# An antibody Fv against pyridoxamine 5'-phosphate oxidase

Target, from an Actinomycetes bacterium: MPSPRMTEDEIWSFITDSHSGVMTTLRRDGSPVSLPLWFVCLDRQIYCRTRGKKLDRIRHDSRAAFLVEAGLKWGELKAVHLSGIAEIVDIDADLAQRFREETALKYTGFRTANEDMPTETAAHYRESMGGIVRFTPTGKILNWDNAKLQ

Starting Fv, numbered sequentially along each chain: VH: EVQLLESGGGVVQPGGSLRLSCAASGFTFDDFFINWVRQAPGRGLEWVSAINWLFELIYYADSVKGRFTISRDNSKNTLYLQMNSLRAEDTAVYYCAKLPFPSRGYSKDQEDDYWGQGTLVTVSS VL: DIVMTQSPLSLPVTPGEPASISCRSSQSLPSSKYDTRFDWYLQKPGQSPQLLIYLVSNRYSGVPDRFSGSGSGTDFTLKISRVEAEDVGVYYCMQSNLRSTTFGQGTRLEIK

Predicted complex (target, then binder):
């Protein structure tokens, strides 16, 4: 019987190659907030730069989820859902370099910069970035790839 | 229209210094790798340095590490190559170029290739 | 650094005949999943280099279909099915990884 299950290598290849993902964080009352973000994978952990209320929610409650999905037609639908822990991290110079390099490999040329944006404004955005969040998966990874069913 | 224009070439003695400029129009440098590539007279192409300002990545060829510094002026959409401790073998036409760098997830705009006309640097005693 | 070695270095061709240029890398280049960053350039006399082929086999905009690229791992080839007079110049292979970019030595294509 064919199974829609991906191997661990397929899962991480799919996550790594996905352009954006959805991270869910929790309000103080436990209600979820799901927002899209850009991310990179390093050592099978998910790293993103984020700011504002998402950081506040993570400081209060580290429980989180991460979802990547793809496909338009039913036979192309593909998804991975990770439960885990989100943490605001200080990363050393080597890991910071790896983060920037992986980000460049994934996102060079995808920033929707206004063509009229001054160079100082672009540098200001980089300086005003919030913290780096590391998402560490825990437990079972929910996944499926409908292309495997045929 | 995308244009890259190099300037600042000239004649300099060994051990001297020179600063090259590359002015861009028609796109912004910030989100791309911009490269310096040189070509000695009658010789092949040699990559020198690259910068991606947005991601704070700078790289140098081994032949120029410690002597050359790539930078940009945030206010002018202009890239610089500061060349110190110049040697005769640094004599070349220096090009500013945006080379293909299609990222994962591929975008048509990222395969674009732009070269300036080059600026000549001559290091002679 | 990755060394790119081209063969031949000089290539005289009769117009209308095919031509083939090989490029070998000192290390295997990444597989297609992460895109093989291998390109071909032509520098015509008195001009800046111009891109012909990117990512091994994709023709750049405006490049005639008589140009084709192929290869994987360490071995890459540029083919011209019928050489024309405007194809004269020096051909370079180029690889880029994130930390460095290297060119081959060049192949000078000339019309007999």
């Amino acid at each position: 019987m064919p199974s829609p299950r991906m191997t661990e290598d397929e899962i991480w290849s799919f996550i790594t190659d996905s352009h954006s993902g959805v991270m869910t964080t929790l309000r103080r009352d436990g209600s979820p907030v799901s927002l899209p973000l850009w991310f990179v994978c390093l050592d099978r952990q998910i790293y993103c730069r984020t700011r504002g209320k998402k950081l506040d929610r993570i400081r209060h409650d580290s429980r989180a989820a991460f979802l990547v999905e793809a496909g338009l037609k039913w036979g192309e639908l593909k998804a991975v859902h990770l439960s885990g822990i989100a943490e605001i991290v200080d990363i050393d110079a080597d890991l910071a370099q790896r983060f920037r390099e992986e980000t460049a490999l994934k996102y060079t040329g995808f920033r929707t910069a206004n063509e009229d944006m001054p160079t100082e404004t672009a540098a200001h955005y980089r300086e005003s970035m919030g913290g780096i969040v590391r998402f560490t998966p825990t437990g079972k990874i929910l996944n499926w790839d409908n292309a495997k069913l045929q | 229209e995308v244009q890259l224009l190099e300037s600042g070439g000239g004649v300099v003695q060994p051990g001297g210094s020179l600063r090259l400029s590359c002015a861009a129009s028609g796109f912004t440098f910030d989100d791309f790798f911009i490269n310096w590539v040189r070509q000695a007279p009658g010789r092949g192409l040699e990559w020198v340095s690259a910068i991606n300002w947005l991601f704070e990545l700078i790289y140098y060829a081994d032949s120029v590490k410690g002597r050359f510094t790539i930078s940009r002026d945030n206010s002018k959409n202009t890239l610089y190559l500061q060349m110190n401790s110049l040697r005769a073998e640094d004599t070349a036409v220096y090009y500013c170029a945006k080379l293909p760098f299609p990222s994962r997830g591929y975008s048509k705009d990222q395969e674009d290739d732009y070269w300036g006309q080059g600026t000549l640097v001559t290091v002679s005693s | 650094d990755i060394v790119m070695t081209q063969s031949p270095l000089s290539l005289p061709v009769t117009p209308g005949e095919p031509a083939s240029i090989s490029c070998r890398s000192s290390q295997s280049l990444p597989s297609s999943k992460y895109d093989t960053r291998f390109d071909w350039y032509l520098q015509k006399p008195g001009q800046s280099p111009q891109l012909l082929i990117y990512l091994v086999s994709n023709r750049y905009s405006g490049v005639p279909d008589r140009f084709s690229g192929s290869g994987s791992g360490t071995d890459f080839t540029l083919k011209i099915s019928r050489v024309e007079a405007e194809d004269v110049g020096v051909y370079y292979c180029m690889q880029s990884n994130l930390r460095s970019t290297t060119f081959g030595q060049g192949t000078r294509l000339e019309i007999k």

All structures and binding effects here are computed predictions, not measurements.

## CDR-H2 and neighbouring loops

The first design combines heavy-chain W53V and light-chain L98I. Trp53 rests against target Arg126, and Leu98 against target Glu101 and Leu105. With these mutations, binding should persist essentially unchanged, and the starting Fv remains the parent. Val53 loses steady contact, while Ile98 keeps both partners, suggesting that the tryptophan is dispensable here.

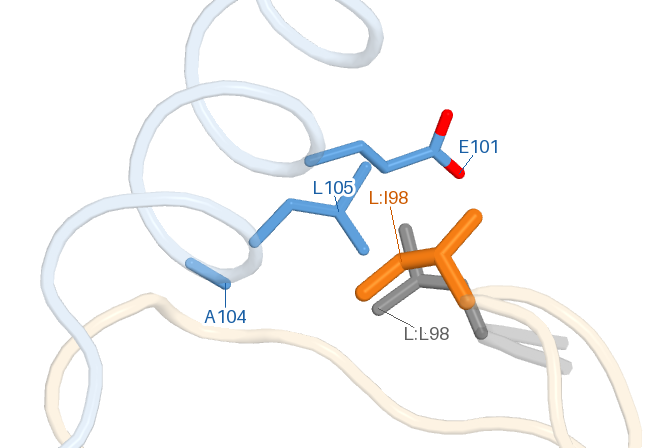
Light-chain L98I beside target Glu101, Ala104 and Leu105, with the old side chain gray, the new one orange and target residues blue. Each close-up shows one of several predicted models, with close polar atoms joined by dashes; the text goes by what most predictions agree on, which may be fewer bonds.

Heavy-chain F33D and Q110Y replace a ring touching target Ala104 and an amide hydrogen-bonded to the target's Thr108 backbone. Together they weaken predicted binding severely, leaving no reliable placement for the Fv. Burying a charge or crowding the target's loop could each be responsible.

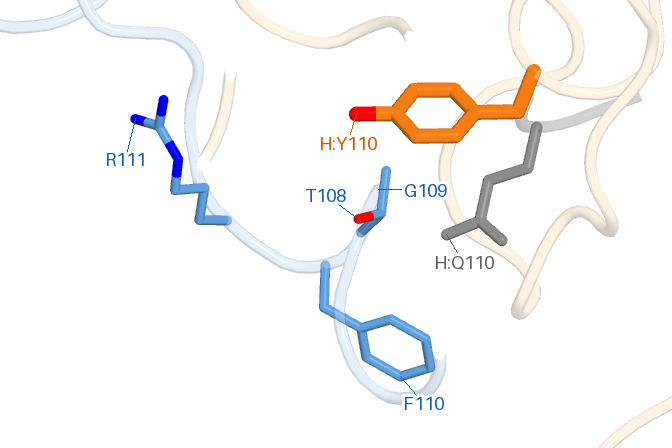
Heavy-chain Q110Y near target Thr108, Gly109 and Phe110.

Heavy-chain L54I alters a contact with target Arg111, and light-chain R99L removes a salt bridge to target Glu101. Predicted binding afterwards is weaker. Ile54 still meets Arg111, but Leu99 has no steady partner, making the lost charge pair the likelier cause.

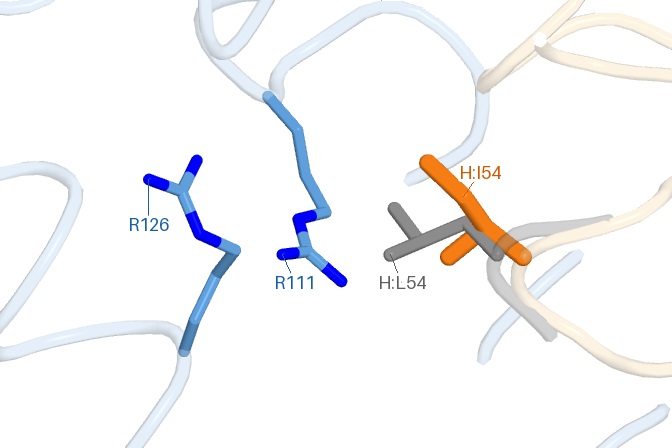
Heavy-chain L54I with target Arg111 and Arg126.

Heavy-chain F32Y and F55E change two rings, the first against target Gly109, the second against target Thr103, Ala104 and Tyr107. When both are applied, binding should weaken sharply. The complex cannot be modelled with confidence. Glutamate probably suits this largely nonpolar patch poorly, although Tyr32 may share the blame.

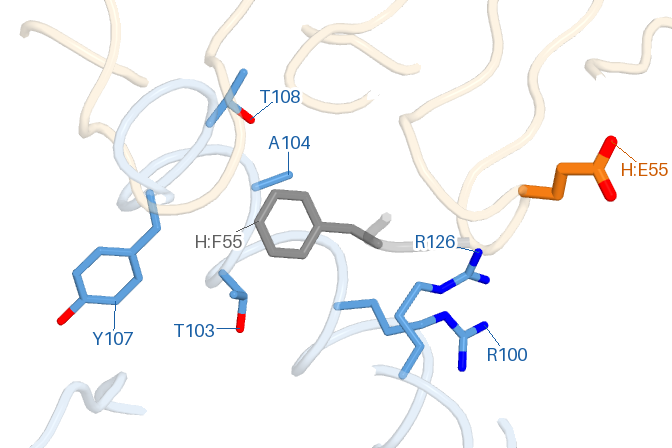
Heavy-chain F55E, overlaid on the parent's pose, near target Thr103, Ala104 and Tyr107.

Next come heavy-chain N52S, where asparagine grazes target Thr108, and light-chain L98A, where leucine meets target Glu101 and Leu105. Their predicted effect is to weaken binding. Ser52 loses touch, and heavy-chain Asp31 gives up hydrogen bonds to the target's Gly109 and Phe110 backbone. Ala98 keeps its partners but presumably fills the space less well than leucine or isoleucine.

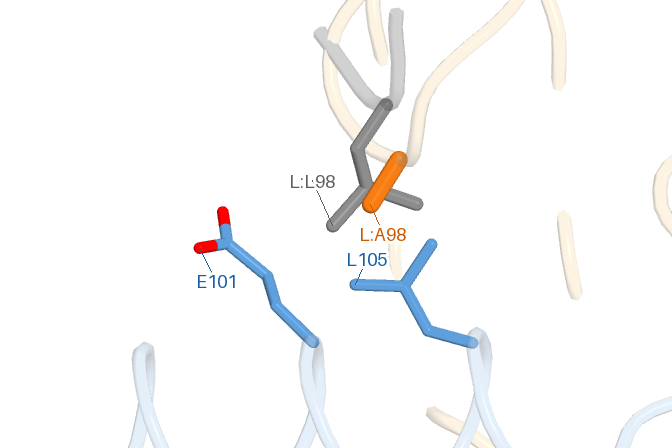
Light-chain L98A with target Glu101 and Leu105.

## CDR-H3, CDR-H1 and the light-chain loops

In the design with heavy-chain G105H and Q110N, the outgoing glycine only brushes target Phe110, and the glutamine hydrogen-bonds to the target's Thr108 backbone. Modelled binding is stronger, and this design becomes the parent. His105 hydrogen-bonds to the target's Asp17 backbone and lies against its His19 and Phe110, while Asn110 preserves the Thr108 bond. The histidine's added reach plausibly explains the gain, though it is not tested alone.

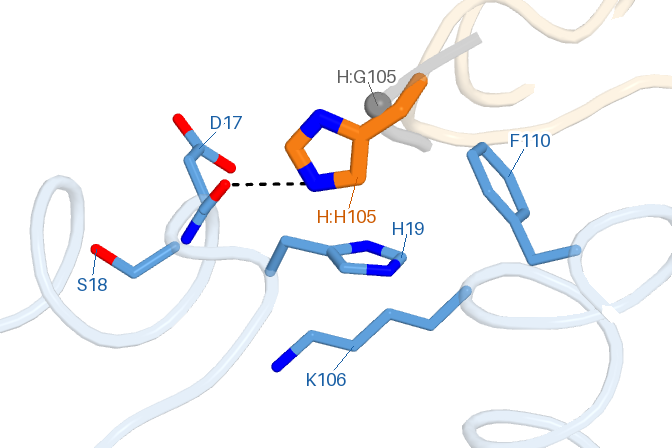
Heavy-chain G105H among target Asp17, His19 and Phe110.

Heavy-chain D31E and E56W change an aspartate against target Arg111 and a glutamate whose backbone hydrogen-bonds to target Arg100. With this pair, the interaction should weaken. Glu31 still reaches Arg111, but Trp56 only skims Arg100, and heavy-chain Phe55 and Phe101 both lose contact with target Thr108. The larger side chains may shift the fit.

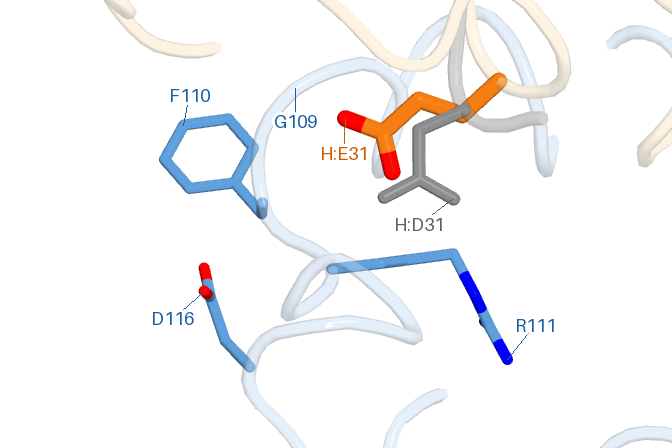
Heavy-chain D31E near target Gly109, Phe110 and Arg111.

Light-chain Y34R and T101I lie at the margin: Tyr34 grazes target Leu105, and Thr101 has no steady partner. They strengthen predicted binding and are carried forward. Neither new residue touches the target consistently, so the contacts do not explain the gain.

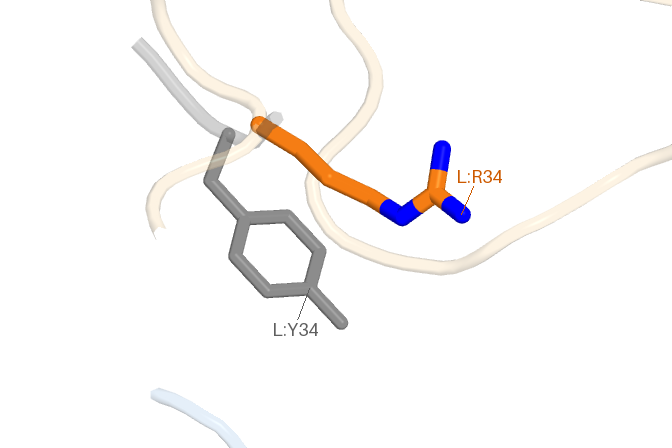
Light-chain Y34R, with no target residue close enough to draw.

Heavy-chain Y106L replaces a ring in slight contact with target Phe110, and light-chain R99H replaces the arginine paired with target Glu101. Binding is then expected to be weaker. Leu106 remains peripheral, and His99 offers only a hydrogen bond. Shorter and mostly neutral, histidine is probably a poor substitute for arginine here.

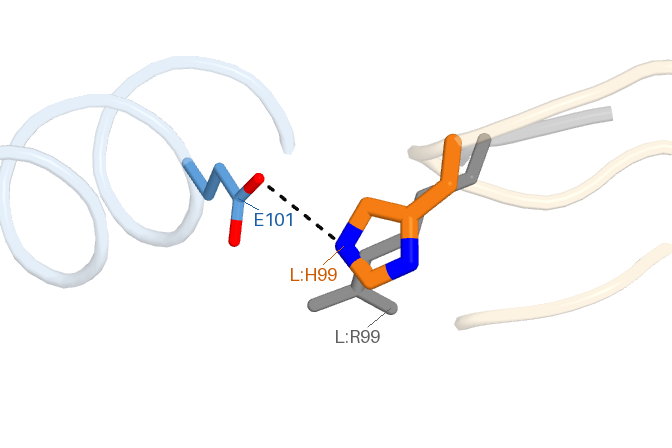
Light-chain R99H facing target Glu101.

## The heavy-chain loops and the target's Arg100–Ala113 stretch

Heavy-chain T28N and F55L change a threonine with no steady contact and the ring now against target Thr103, Ala104 and Thr108. With these mutations, binding should strengthen, and this design takes over as the parent. Asn28 brushes target Thr112 and Ala113. Leu55 retains Thr103 and Ala104, and its backbone takes over the hydrogen bond to target Arg100 from heavy-chain Glu56. A smaller hydrophobic side chain may sit better against this helix, though either mutation could contribute.

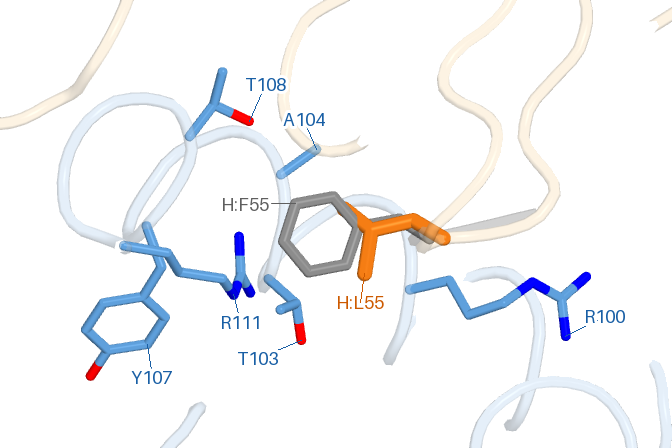
Heavy-chain F55L with target Arg100, Thr103, Ala104 and Thr108.

Heavy-chain F101T and H105S remove two rings: Phe101 covers target Ala104, Leu105 and Thr108, while His105 engages target Asp17, His19 and Phe110. The computed effect is to weaken binding. Thr101 hardly reaches Thr108, Ser105 keeps only Phe110, and heavy-chain Asn110 loses its hydrogen bond. Small side chains apparently cover too little surface.

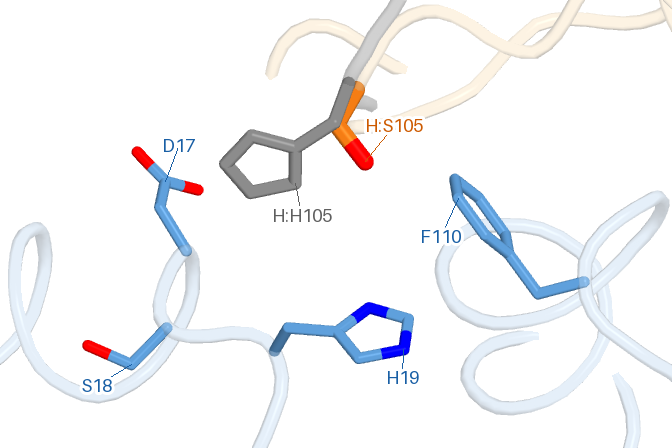
Heavy-chain H105S near target Asp17, His19 and Phe110.

Heavy-chain E56W returns, now with D109Y. Glu56 lightly touches target Arg100 and Arg126, and Asp109 target Gly109. Predicted binding is weaker than the parent's. Neither ring finds substantial contact, and losing an acid near two arginines may contribute to both E56W results.

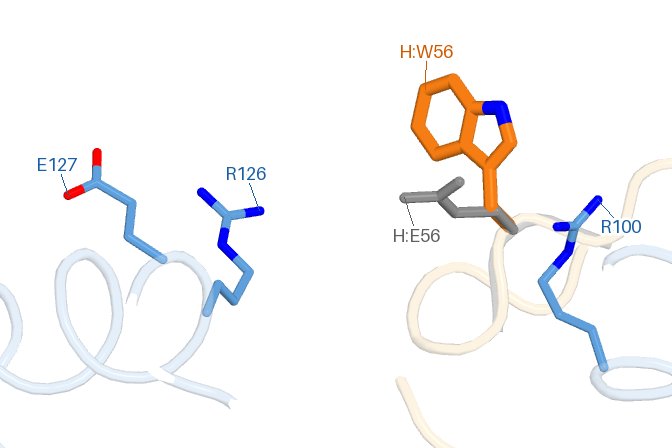
Heavy-chain E56W near target Arg100 and Arg126.

Heavy-chain S107A alters a serine that hydrogen-bonds to the target's Gly109 backbone and touches its Phe110, while light-chain R99Y replaces the salt-bridge partner of target Glu101. With both applied, binding should weaken. The new residues still touch the same partners, but the hydrogen bond and salt bridge are gone, which likely explains the loss.

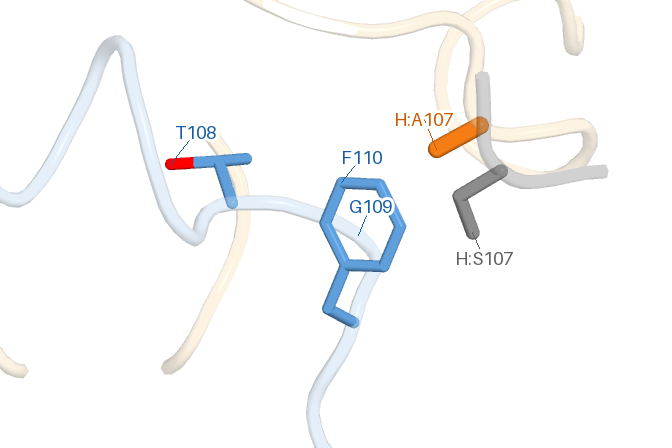
Heavy-chain S107A beside target Thr108, Gly109 and Phe110.

Heavy-chain D31T and S107G change the aspartate against target Arg111 and that same serine. They weaken predicted binding greatly. Thr31 leaves Arg111 and only grazes target Thr108, while Gly107 makes no hydrogen bond and scarcely meets Phe110. Two holds on one target loop disappear together, perhaps explaining the size of the drop.

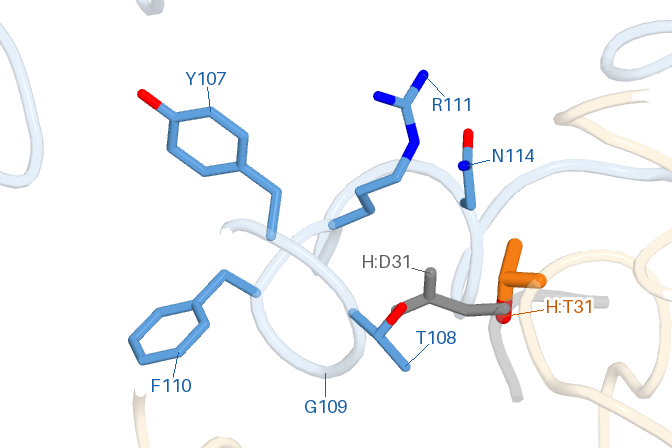
Heavy-chain D31T near target Thr108, Gly109 and Arg111.

## The whole interface

The best design carries heavy-chain T28N, F55L, G105H and Q110N with light-chain Y34R and T101I. It is predicted to bind far better than the starting Fv, with a confidently modelled interface.

Its sequence: VH: EVQLLESGGGVVQPGGSLRLSCAASGFNFDDFFINWVRQAPGRGLEWVSAINWLLELIYYADSVKGRFTISRDNSKNTLYLQMNSLRAEDTAVYYCAKLPFPSRHYSKDNEDDYWGQGTLVTVSS VL: DIVMTQSPLSLPVTPGEPASISCRSSQSLPSSKRDTRFDWYLQKPGQSPQLLIYLVSNRYSGVPDRFSGSGSGTDFTLKISRVEAEDVGVYYCMQSNLRSITFGQGTRLEIK

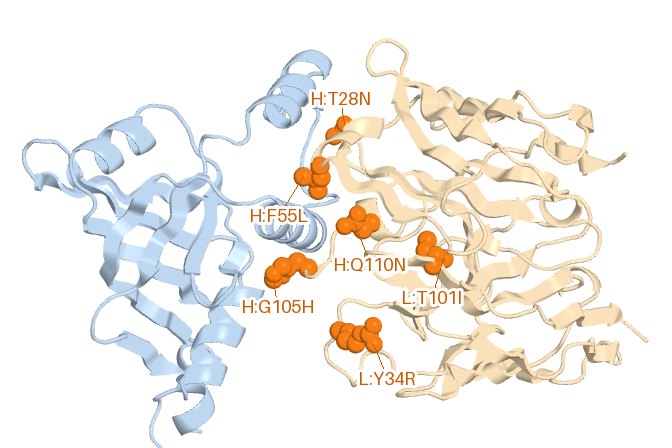
The final complex, with the target pale blue, the Fv pale orange and the mutated side chains as orange spheres.

Because mutations come in pairs, preferences at single positions are inferred. Along the target's Arg100–Lys106 helix, the predictions favor hydrophobic cover for Ala104 and Leu105: heavy-chain Leu55 and Phe101, and leucine or isoleucine at light-chain 98. They also favor arginines opposite the helix's acids. Light-chain Arg99 pairs with target Glu101, and every design replacing it fares worse. Heavy-chain Arg104, never varied, pairs with target Glu102.

At the target's Thr108–Arg111 loop, the predictions favor compact polar side chains: heavy-chain Ser107 and Asn110 for backbone hydrogen bonds, and Asp31 beside Arg111. Heavy-chain His105 extends the interface to target Asp17 and His19.

The models suggest avoiding acids at heavy-chain 33 and 55, bulky rings at heavy-chain 56 and 110, and small replacements for the side chains that cover the helix.